Nanobody design against a clostridial ATP synthase delta/epsilon subunit

The target was a protein from Clostridia containing the N-terminal domain of the ATP synthase F1 delta/epsilon subunit. Its site was a largely nonpolar surface formed by strands and neighbouring loops, and the binder was a 126-residue nanobody. All structures and binding effects here are computed estimates that only experiments could confirm.

Target sequence: MKSFALKILTPERTAFDGIVECLTVTDVNGLVTVLSGHAPMVSVLAPGPLMLLADGKKHIGQTSAGLLHVTREETAVIVDSFEWDAEPKE

Starting nanobody sequence: QVQLVESGGGLVQAGGSLRLSCAVSGRTSSIDAVGWFRQAPGKEREFVATILWNYGVPLYADSVKGRFTISRDTAKNMVFLQMNSLKIEDTALYYCAVIVGRPIFRVGSPSDYDYWGQGTQVTVSS

Modelled complex:
């Protein structure tokens, strides 16, 4: 099972910097899933949920619009705002 | 390649439940996701749910969240869709589909799925 480096970046901070097994984010065409960083791509993000799996644990947050940039070295989620879900919502 | 066989469809009253099964066979070594789509007459295929194979992470269309549950059995290469609180608008031909060898994909895009089953009919009556 492969993993990859992920950064979640806002103008104010690096909200996440670590190794993940998978990432799901909301782009303008729907949910995009990234399982490894081997296929370079760029996608435009719409406001919506983000889920990542790190060390077997699921983490969910909400992004603004922004950019998904996947390279061989890392994946970057670059957004105007990001908030982790503190506990399950409805 | 890969063959998908759906089962478990049928006629059910509104508010009822059905459980669909999808058996995946053939060259299954690189499964990344297995999902369910549905198509009502005169409409495009609509995403229902998918499961990220290696981690068991489910993803759902908003229209089915809280009512449908996707699960998998990796030893048997099977995926299940438990459908509860069924509505008349859930009536459709339900397809199982699989993504293989693709590290980046849109779970709700039919064109990202490599192999498809023939479908199983679900009919919800009032």
């Amino acid at each position: 099972m492969k993993s990859f480096a992920l950064k979640i970046l806002t103008p104010e901070r690096t909200a996440f910097d670590g190794i993940v097994e998978c990432l799901t984010v909301t782009d303008v065409n729907g949910l995009v899933t990234v399982l490894s960083g081997h296929a370079p791509m760029v996608s435009v993000l719409a406001p919506g949920p983000l889920m990542l799996l790190a060390d077997g644990k699921k983490h969910i947050g909400q992004t603004s619009a922004g950019l998904l940039h996947v390279t061989r070295e890392e994946t970057a989620v670059i957004v105007d705002s990001f908030e982790w879900d503190a506990e399950p919502k409805e | 390649q890969v063959q998908l066989v759906e089962s478990g469809g049928g006629l059910v009253q509104a508010g009822g439940s059905l459980r669909l099964s999808c058996a995946v066979s053939g060259r299954t070594s690189s499964i990344d996701a297995v999902g369910w789509f549905r198509q009502a007459p005169g409409k495009e295929r609509e995403f229902v749910a998918t499961i990220l194979w290696n981690y068991g992470v489910p993803l759902y269309a908003d229209s089915v969240k809280g009512r449908f549950t996707i699960s998998r059995d990796t030893a048997k290469n099977m995926v299940f869709l438990q459908m509860n609180s069924l509505k008349i608008e859930d009536t459709a031909l339900y397809y199982c589909a699989v993504i293989v060898g693709r590290p980046i994909f849109r779970v709700g895009s039919p064109s990202d799925y490599d192999y498809w089953g023939q479908g199983t009919q679900v009919t919800v009556s009032s």

Residues are numbered sequentially along each chain, not by an antibody scheme. In the starting design, the nanobody's CDR3 ran alongside target residues 31 to 35, forming backbone hydrogen bonds with them. CDR2 covered an adjacent patch that included target Glu21, Met51 and Leu53. Each variant was made from the running best and compared with it.

The first variant had asparagine in place of Phe105, a CDR3 residue that lay against target Thr33 and Leu35 and formed a backbone hydrogen bond with Thr33. Predicted binding was far weaker, and the starting design remained the running best. The nanobody could not be placed reliably on the target, probably because a small polar amide cannot cover that leucine as a hydrophobic side chain does.

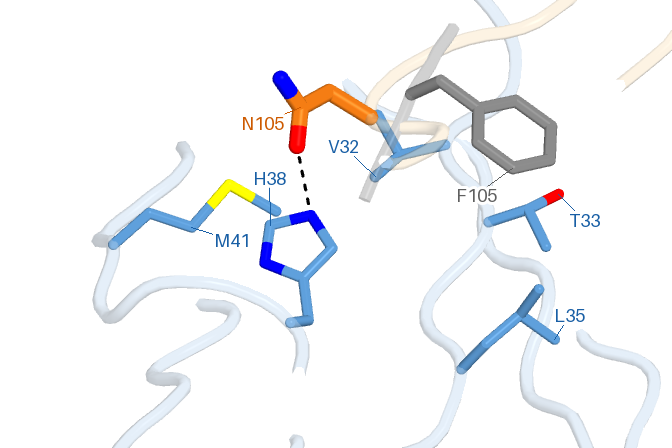
Asparagine (orange) in place of nanobody Phe105 (gray), with target residues including Thr33 and Leu35 in blue. Throughout, dashed lines are the polar contacts of just the one model drawn; the discussion ignores those that don't recur across predictions.

Next came leucine in place of Tyr55 in CDR2 and valine in place of Pro103 in CDR3. The tyrosine had touched target Met1, Glu21 and Leu53, while the proline had made a backbone hydrogen bond with target Leu35. This was a better predicted binder and became the running best. Leu55 kept the tyrosine's partners and added target Cys22; Val103 kept the hydrogen bond and also rested on target Leu35 and Ser36. The added packing may have outweighed the loss of the Asp32 contact with target Leu35 and the Val107 backbone bond to target Leu31.

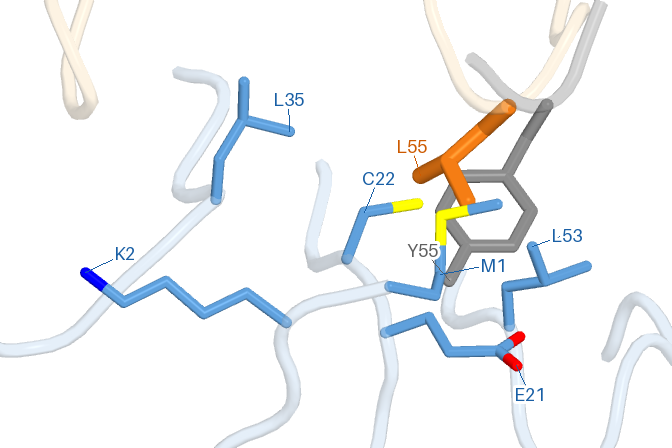
Leucine in place of nanobody Tyr55, near target Met1, Glu21, Cys22 and Leu53.

Another variant combined leucine in place of Phe105, histidine in place of Val107 and asparagine in place of Asp112, all in CDR3. Phe105 had covered target Thr33 and Leu35, Val107 only grazed target Leu31 and Thr33, and Asp112 had no lasting contact. Predicted affinity was much lower. His107 met target Leu31 and hydrogen-bonded to Thr33, but Leu105 no longer packed against Thr33, and nanobody Ile104 lost target Ala39 and Val70. The loop may have been seated less well, though no single change could be blamed.

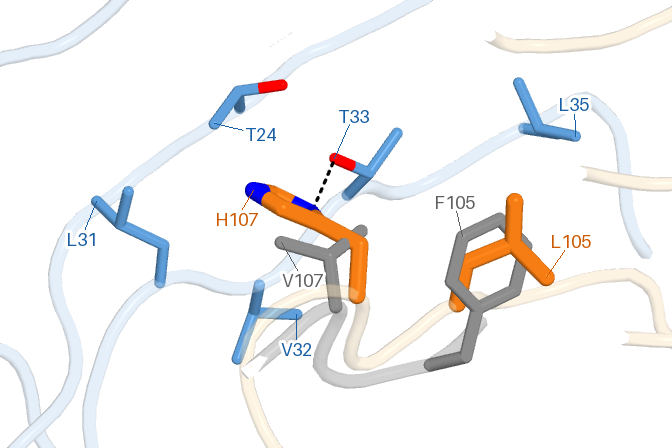
Leucine in place of nanobody Phe105 and histidine in place of Val107, beside target Leu31, Thr33 and Leu35.

Methionine in place of Leu55 was then tried with histidine in place of Arg102 and valine in place of Arg106. Leu55 had sat on the target patch around Cys22, and Arg102 in CDR3 had brushed target Leu35. Arg106 had formed a salt bridge with target Asp27 and touched Asn29 and Val32. The result was a poorer predicted binder. Met55 and His102 kept their predecessors' contacts, but Val106 reached only target Gly30, making the lost charge pair a plausible cause.

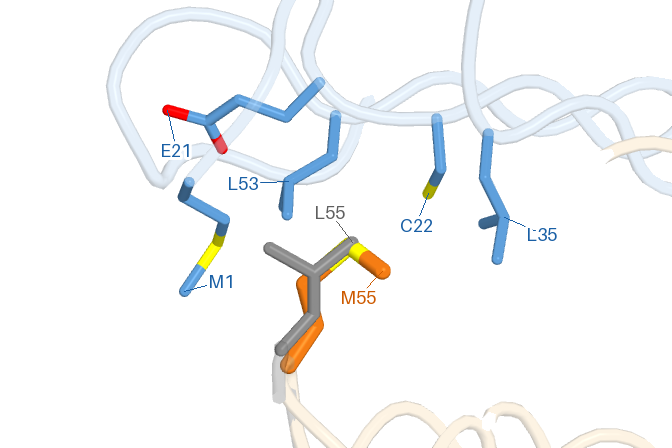
Methionine in place of nanobody Leu55, near target Met1, Glu21, Cys22 and Leu53.

Leucine in place of Phe105 and asparagine in place of Asp112 were also tested as a pair, replacing the ring over target Thr33 and Leu35 and an acid with no stable target contact. Predicted binding was far weaker. Leu105 preserved the ring's contacts and Asn112 stayed clear of the target, although nanobody Ile104 lost target Val70 and Arg106 lost target Asn29. These small shifts did not readily explain so large a drop.

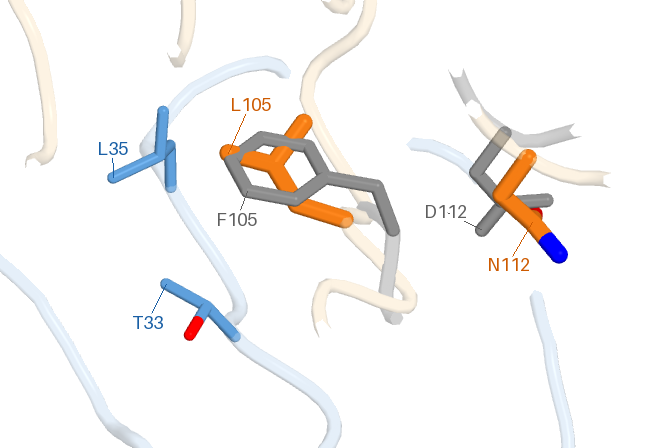
Leucine in place of nanobody Phe105 and asparagine in place of Asp112, with target Thr33 and Leu35.

The following variant carried phenylalanine in place of Leu55, lysine in place of Arg102 and leucine in place of Phe105. Leu55 had touched target Met1, Glu21, Cys22 and Leu53, Arg102 had skimmed target Leu35, and Phe105 had lain across target Thr33 and Leu35. Predicted affinity was higher, and all three changes entered the running best. Phe55 kept the same partners, Lys102 remained peripheral, and Leu105 retained its backbone bond and its packing on target Leu35. Nanobody Asp32 and Val57 regained target Leu35 and Met51, respectively. The ring at 55 may have filled its patch better, but it was not tested alone. Since Leu105 was tolerated here, suspicion for the earlier losses with it shifted toward Asn112.

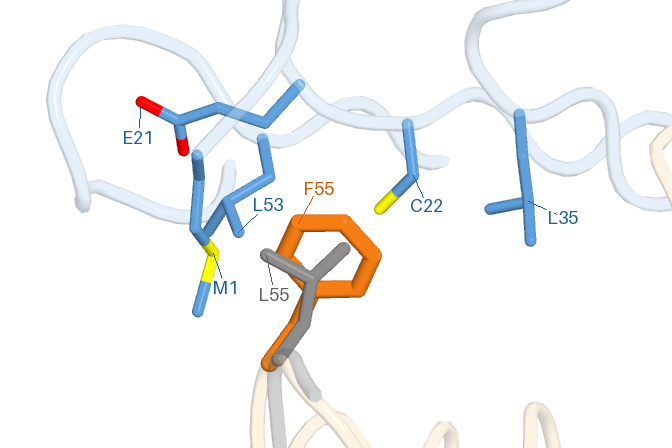
Phenylalanine in place of nanobody Leu55, near target Met1, Glu21, Cys22 and Leu53.

Methionine in place of Phe55 came next, with valine in place of Ile104 and isoleucine in place of Leu105. Phe55 had covered the target's Cys22 patch, Ile104 had nestled against target Val34, Ala39 and Met41, and Leu105 had leaned on target Leu35. This was a much poorer predicted binder. Met55 lost target Met1 and the shorter Val104 lost target Ala39, while Ile105 kept the leucine's contacts. Thinner hydrophobic packing in both loops was a likely reason.

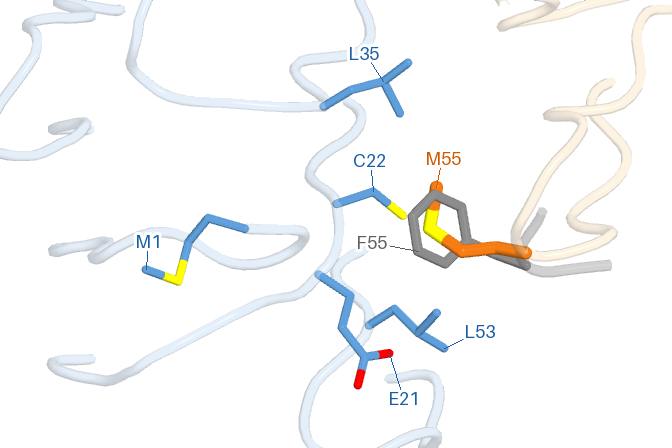
Methionine in place of nanobody Phe55, near target Met1, Glu21, Cys22 and Leu53.

One variant paired phenylalanine in place of Leu105 with valine in place of Arg106. The leucine had rested on target Leu35, and the arginine had touched target Val32 and paired with Asp27. Predicted binding was much weaker. Phe105 added packing on target Thr33, but Val106 again reached only target Gly30. Both variants with this valine had lost the salt bridge and fared poorly, which suggested that a short, uncharged side chain suited the position badly.

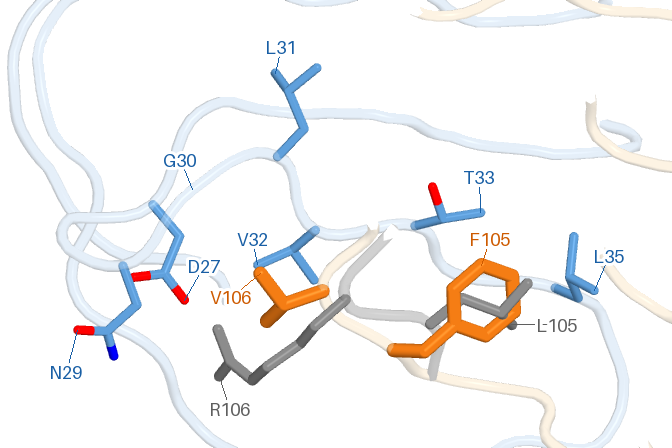
Phenylalanine in place of nanobody Leu105 and valine in place of Arg106, with target Asp27, Gly30, Val32, Thr33 and Leu35.

Isoleucine in place of Val103 was tested alone. By then the valine fitted against target Leu35, Ser36, Gly37 and Ala39, with a backbone bond to Leu35. Predicted affinity was lower. Ile103 kept that bond but gave up packing on target Leu35 and Ser36, so its extra carbon probably fitted this loop less snugly.

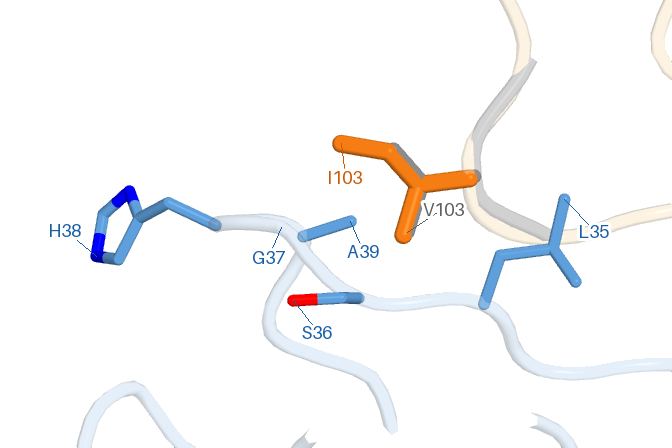
Isoleucine in place of nanobody Val103, beside the target loop from Leu35 to Ala39.

In CDR2, phenylalanine in place of Leu52 was combined with methionine in place of Phe55. Leu52 had touched target Cys22 and Thr33, and Phe55 had covered target Met1, Glu21, Cys22 and Leu53. The variant was a far poorer predicted binder, with no dependable binding position. A ring at 52 may have crowded the target's strands, although Met55 could also have contributed.

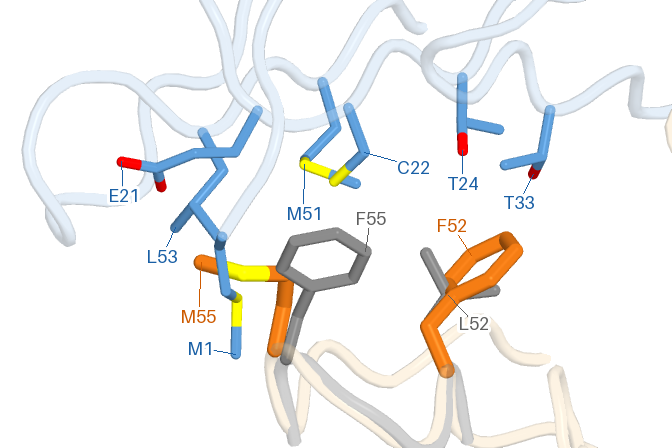
Phenylalanine in place of nanobody Leu52 and methionine in place of Phe55, laid onto the earlier design's pose near target Cys22, Thr33 and Leu53.

Isoleucine in place of Phe55, glycine in place of Pro58 and phenylalanine in place of Leu105 followed. Phe55 had spanned target Met1, Glu21, Cys22 and Leu53, Pro58 in CDR2 had grazed target Lys58, and Leu105 had met target Leu35. Predicted affinity was far lower. Ile55 lost target Glu21, Gly58 made no lasting contact, and nanobody Val57 lost target Met51. A smaller side chain and a more flexible backbone may have loosened CDR2, despite the packing Phe105 added on target Thr33.

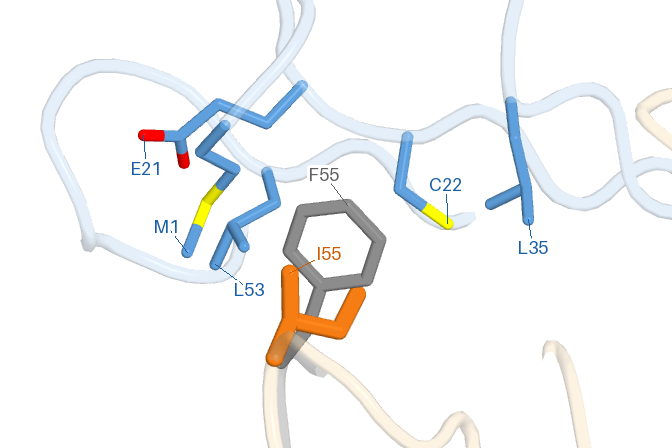
Isoleucine in place of nanobody Phe55, near target Met1, Glu21, Cys22 and Leu53.

Histidine in place of Val107, which had touched only target Leu31, was then tried by itself. Predicted binding was stronger, and this variant became the running best. His107 lay along target Leu31, Val32 and Thr33, with a backbone hydrogen bond to Leu31 and a side-chain one to Thr33. Nanobody Leu105 also gained packing on target Thr33, while Arg106 drew away from target Val32. Histidine probably suited this spot because its ring can both cover nonpolar surface and bond to a threonine hydroxyl, a benefit not apparent when it came with Asn112.

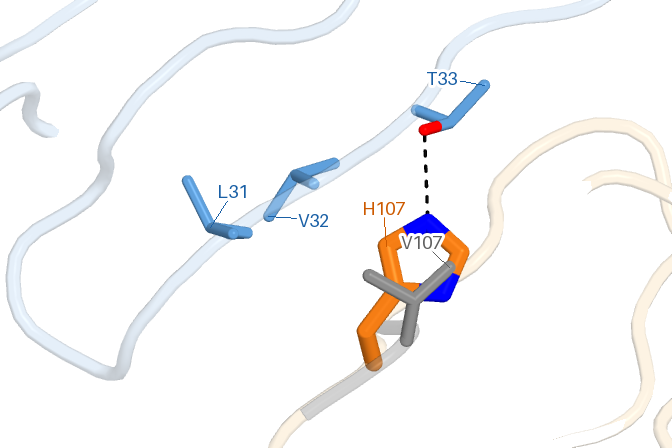
Histidine in place of nanobody Val107, beside target Leu31, Val32 and Thr33.

A further variant had phenylalanine in place of Leu52, leucine in place of Val103 and lysine in place of Leu105. Leu52 had touched target Thr33, Val103 the target loop from Leu35 to Ala39, and Leu105 target Thr33 and Leu35. Predicted binding was far weaker, and the complex could not be modelled with confidence. Extra bulk at 52 or 103, or a charge against target Leu35, could each have been responsible.

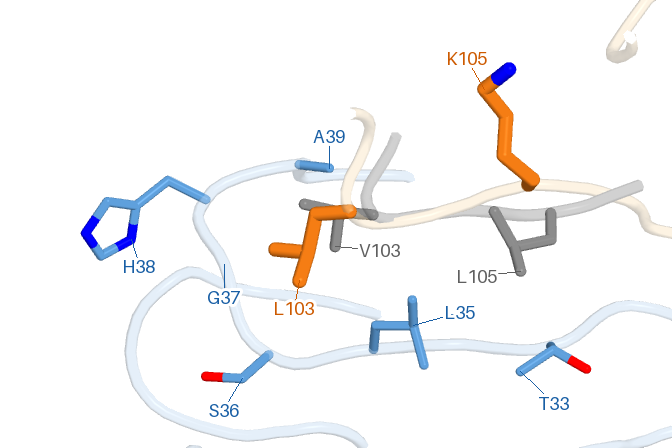
Leucine in place of nanobody Val103 and lysine in place of Leu105, laid onto the earlier design's pose near target Thr33 and Leu35 to Ala39.

Valine in place of Phe55 was combined with leucine in place of Val103 and valine in place of Ile104. The old residues had covered, respectively, target Glu21, Cys22 and Leu53; the target loop beginning at Leu35; and target Val34, Ala39 and Met41. This was a much poorer predicted binder, and its placement was uncertain. Shrinking two hydrophobic anchors while enlarging a closely fitted residue probably spoiled the match in shape.

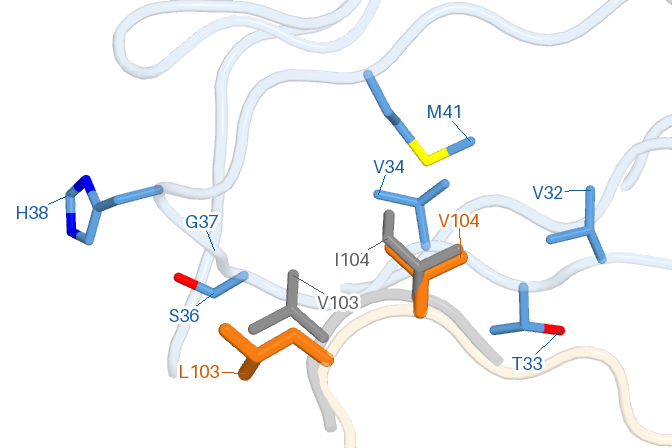
Leucine in place of nanobody Val103 and valine in place of Ile104, near target Val34, Ser36, Gly37 and Met41.

Valine in place of Leu105, which had lain on target Thr33 and Leu35, was another single change. Predicted affinity was much lower. Val105 kept the backbone bond to target Thr33 but packed against neither residue, and nanobody Val103 lost its packing on target Leu35. Hydrophobic character alone seemed insufficient here without the length to reach across.

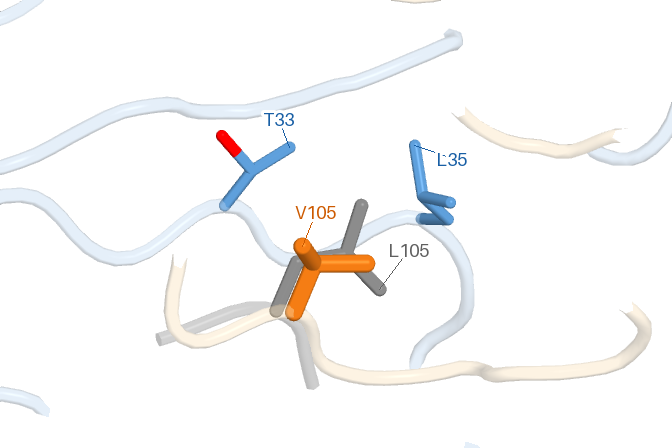
Valine in place of nanobody Leu105, with target Thr33 and Leu35.

Tyrosine in place of Leu52 and isoleucine in place of Leu59 altered CDR2 residues that had touched target Thr33 and Thr24, respectively. Predicted binding was far weaker, and no reliable arrangement of the complex emerged. Every variant with an aromatic residue at 52 had behaved this way, suggesting limited room, though each carried other changes too.

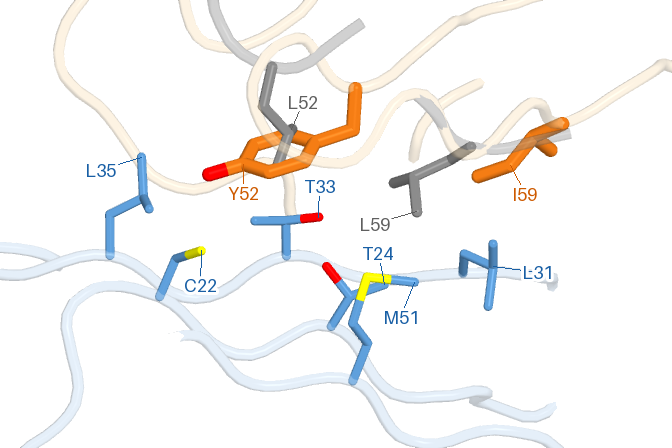
Tyrosine in place of nanobody Leu52 and isoleucine in place of Leu59, near target Cys22, Thr24 and Thr33.

Glutamine in place of Arg106 replaced a residue that now only brushed target Leu31, Val32 and Met41, with no steady salt bridge. The variant was a far poorer predicted binder. Gln106 settled on target Val32, but nanobody Val103 lost its packing on target Leu35, Gly37 and Ala39. The arginine's own contacts did not explain this; its charge near target Asp27, or an effect on the shape of CDR3, may have mattered.

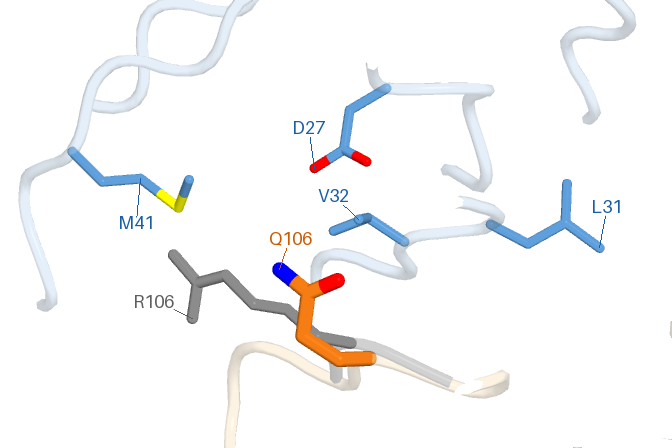
Glutamine in place of nanobody Arg106, with target Asp27, Leu31, Val32 and Met41.

The best design overall was the variant that added His107 alone. It differed from the start by Phe55, Lys102, Val103, Leu105 and His107, and it was a far better predicted binder, with a confidently modelled interface.

Final nanobody sequence: QVQLVESGGGLVQAGGSLRLSCAVSGRTSSIDAVGWFRQAPGKEREFVATILWNFGVPLYADSVKGRFTISRDTAKNMVFLQMNSLKIEDTALYYCAVIVGKVILRHGSPSDYDYWGQGTQVTVSS

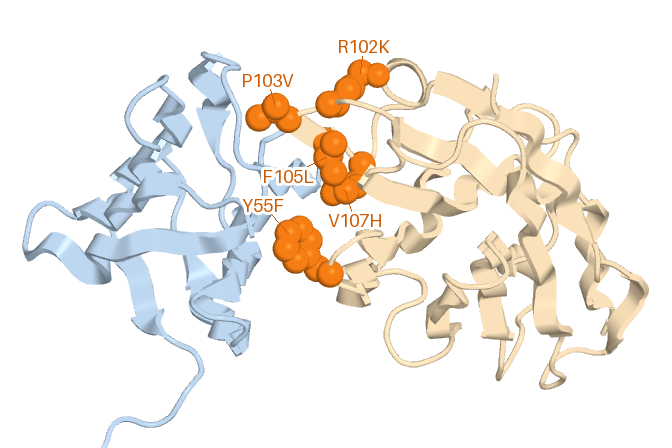
The whole final complex, with the target in pale blue, the nanobody in pale orange and side chains that differ from the start as orange spheres.

For this target, the predictions favored a CDR3 whose backbone bonded to target Leu31, Thr33 and Leu35 through nanobody positions 107, 105 and 103. Its preferred side chains were a compact valine at 103, isoleucine at 104 against target Val34, Ala39 and Met41, a hydrophobic residue at 105 long enough to cover target Leu35, and histidine at 107 to bond with target Thr33. Arginine was worth keeping at 106, even when its contacts looked slight. In CDR2, they favored phenylalanine at 55 over target Glu21, Cys22 and Leu53, and leucine at 52, supported by Val57 on target Met51 and Leu59 on target Thr24.

The predictions argued against short or polar side chains at 105, larger ones at 103, and uncharged replacements at 106. Aromatic rings at 52, smaller residues at 55 or 104, and loss of Asp112 also looked unfavorable, but that evidence came only from variants with several changes.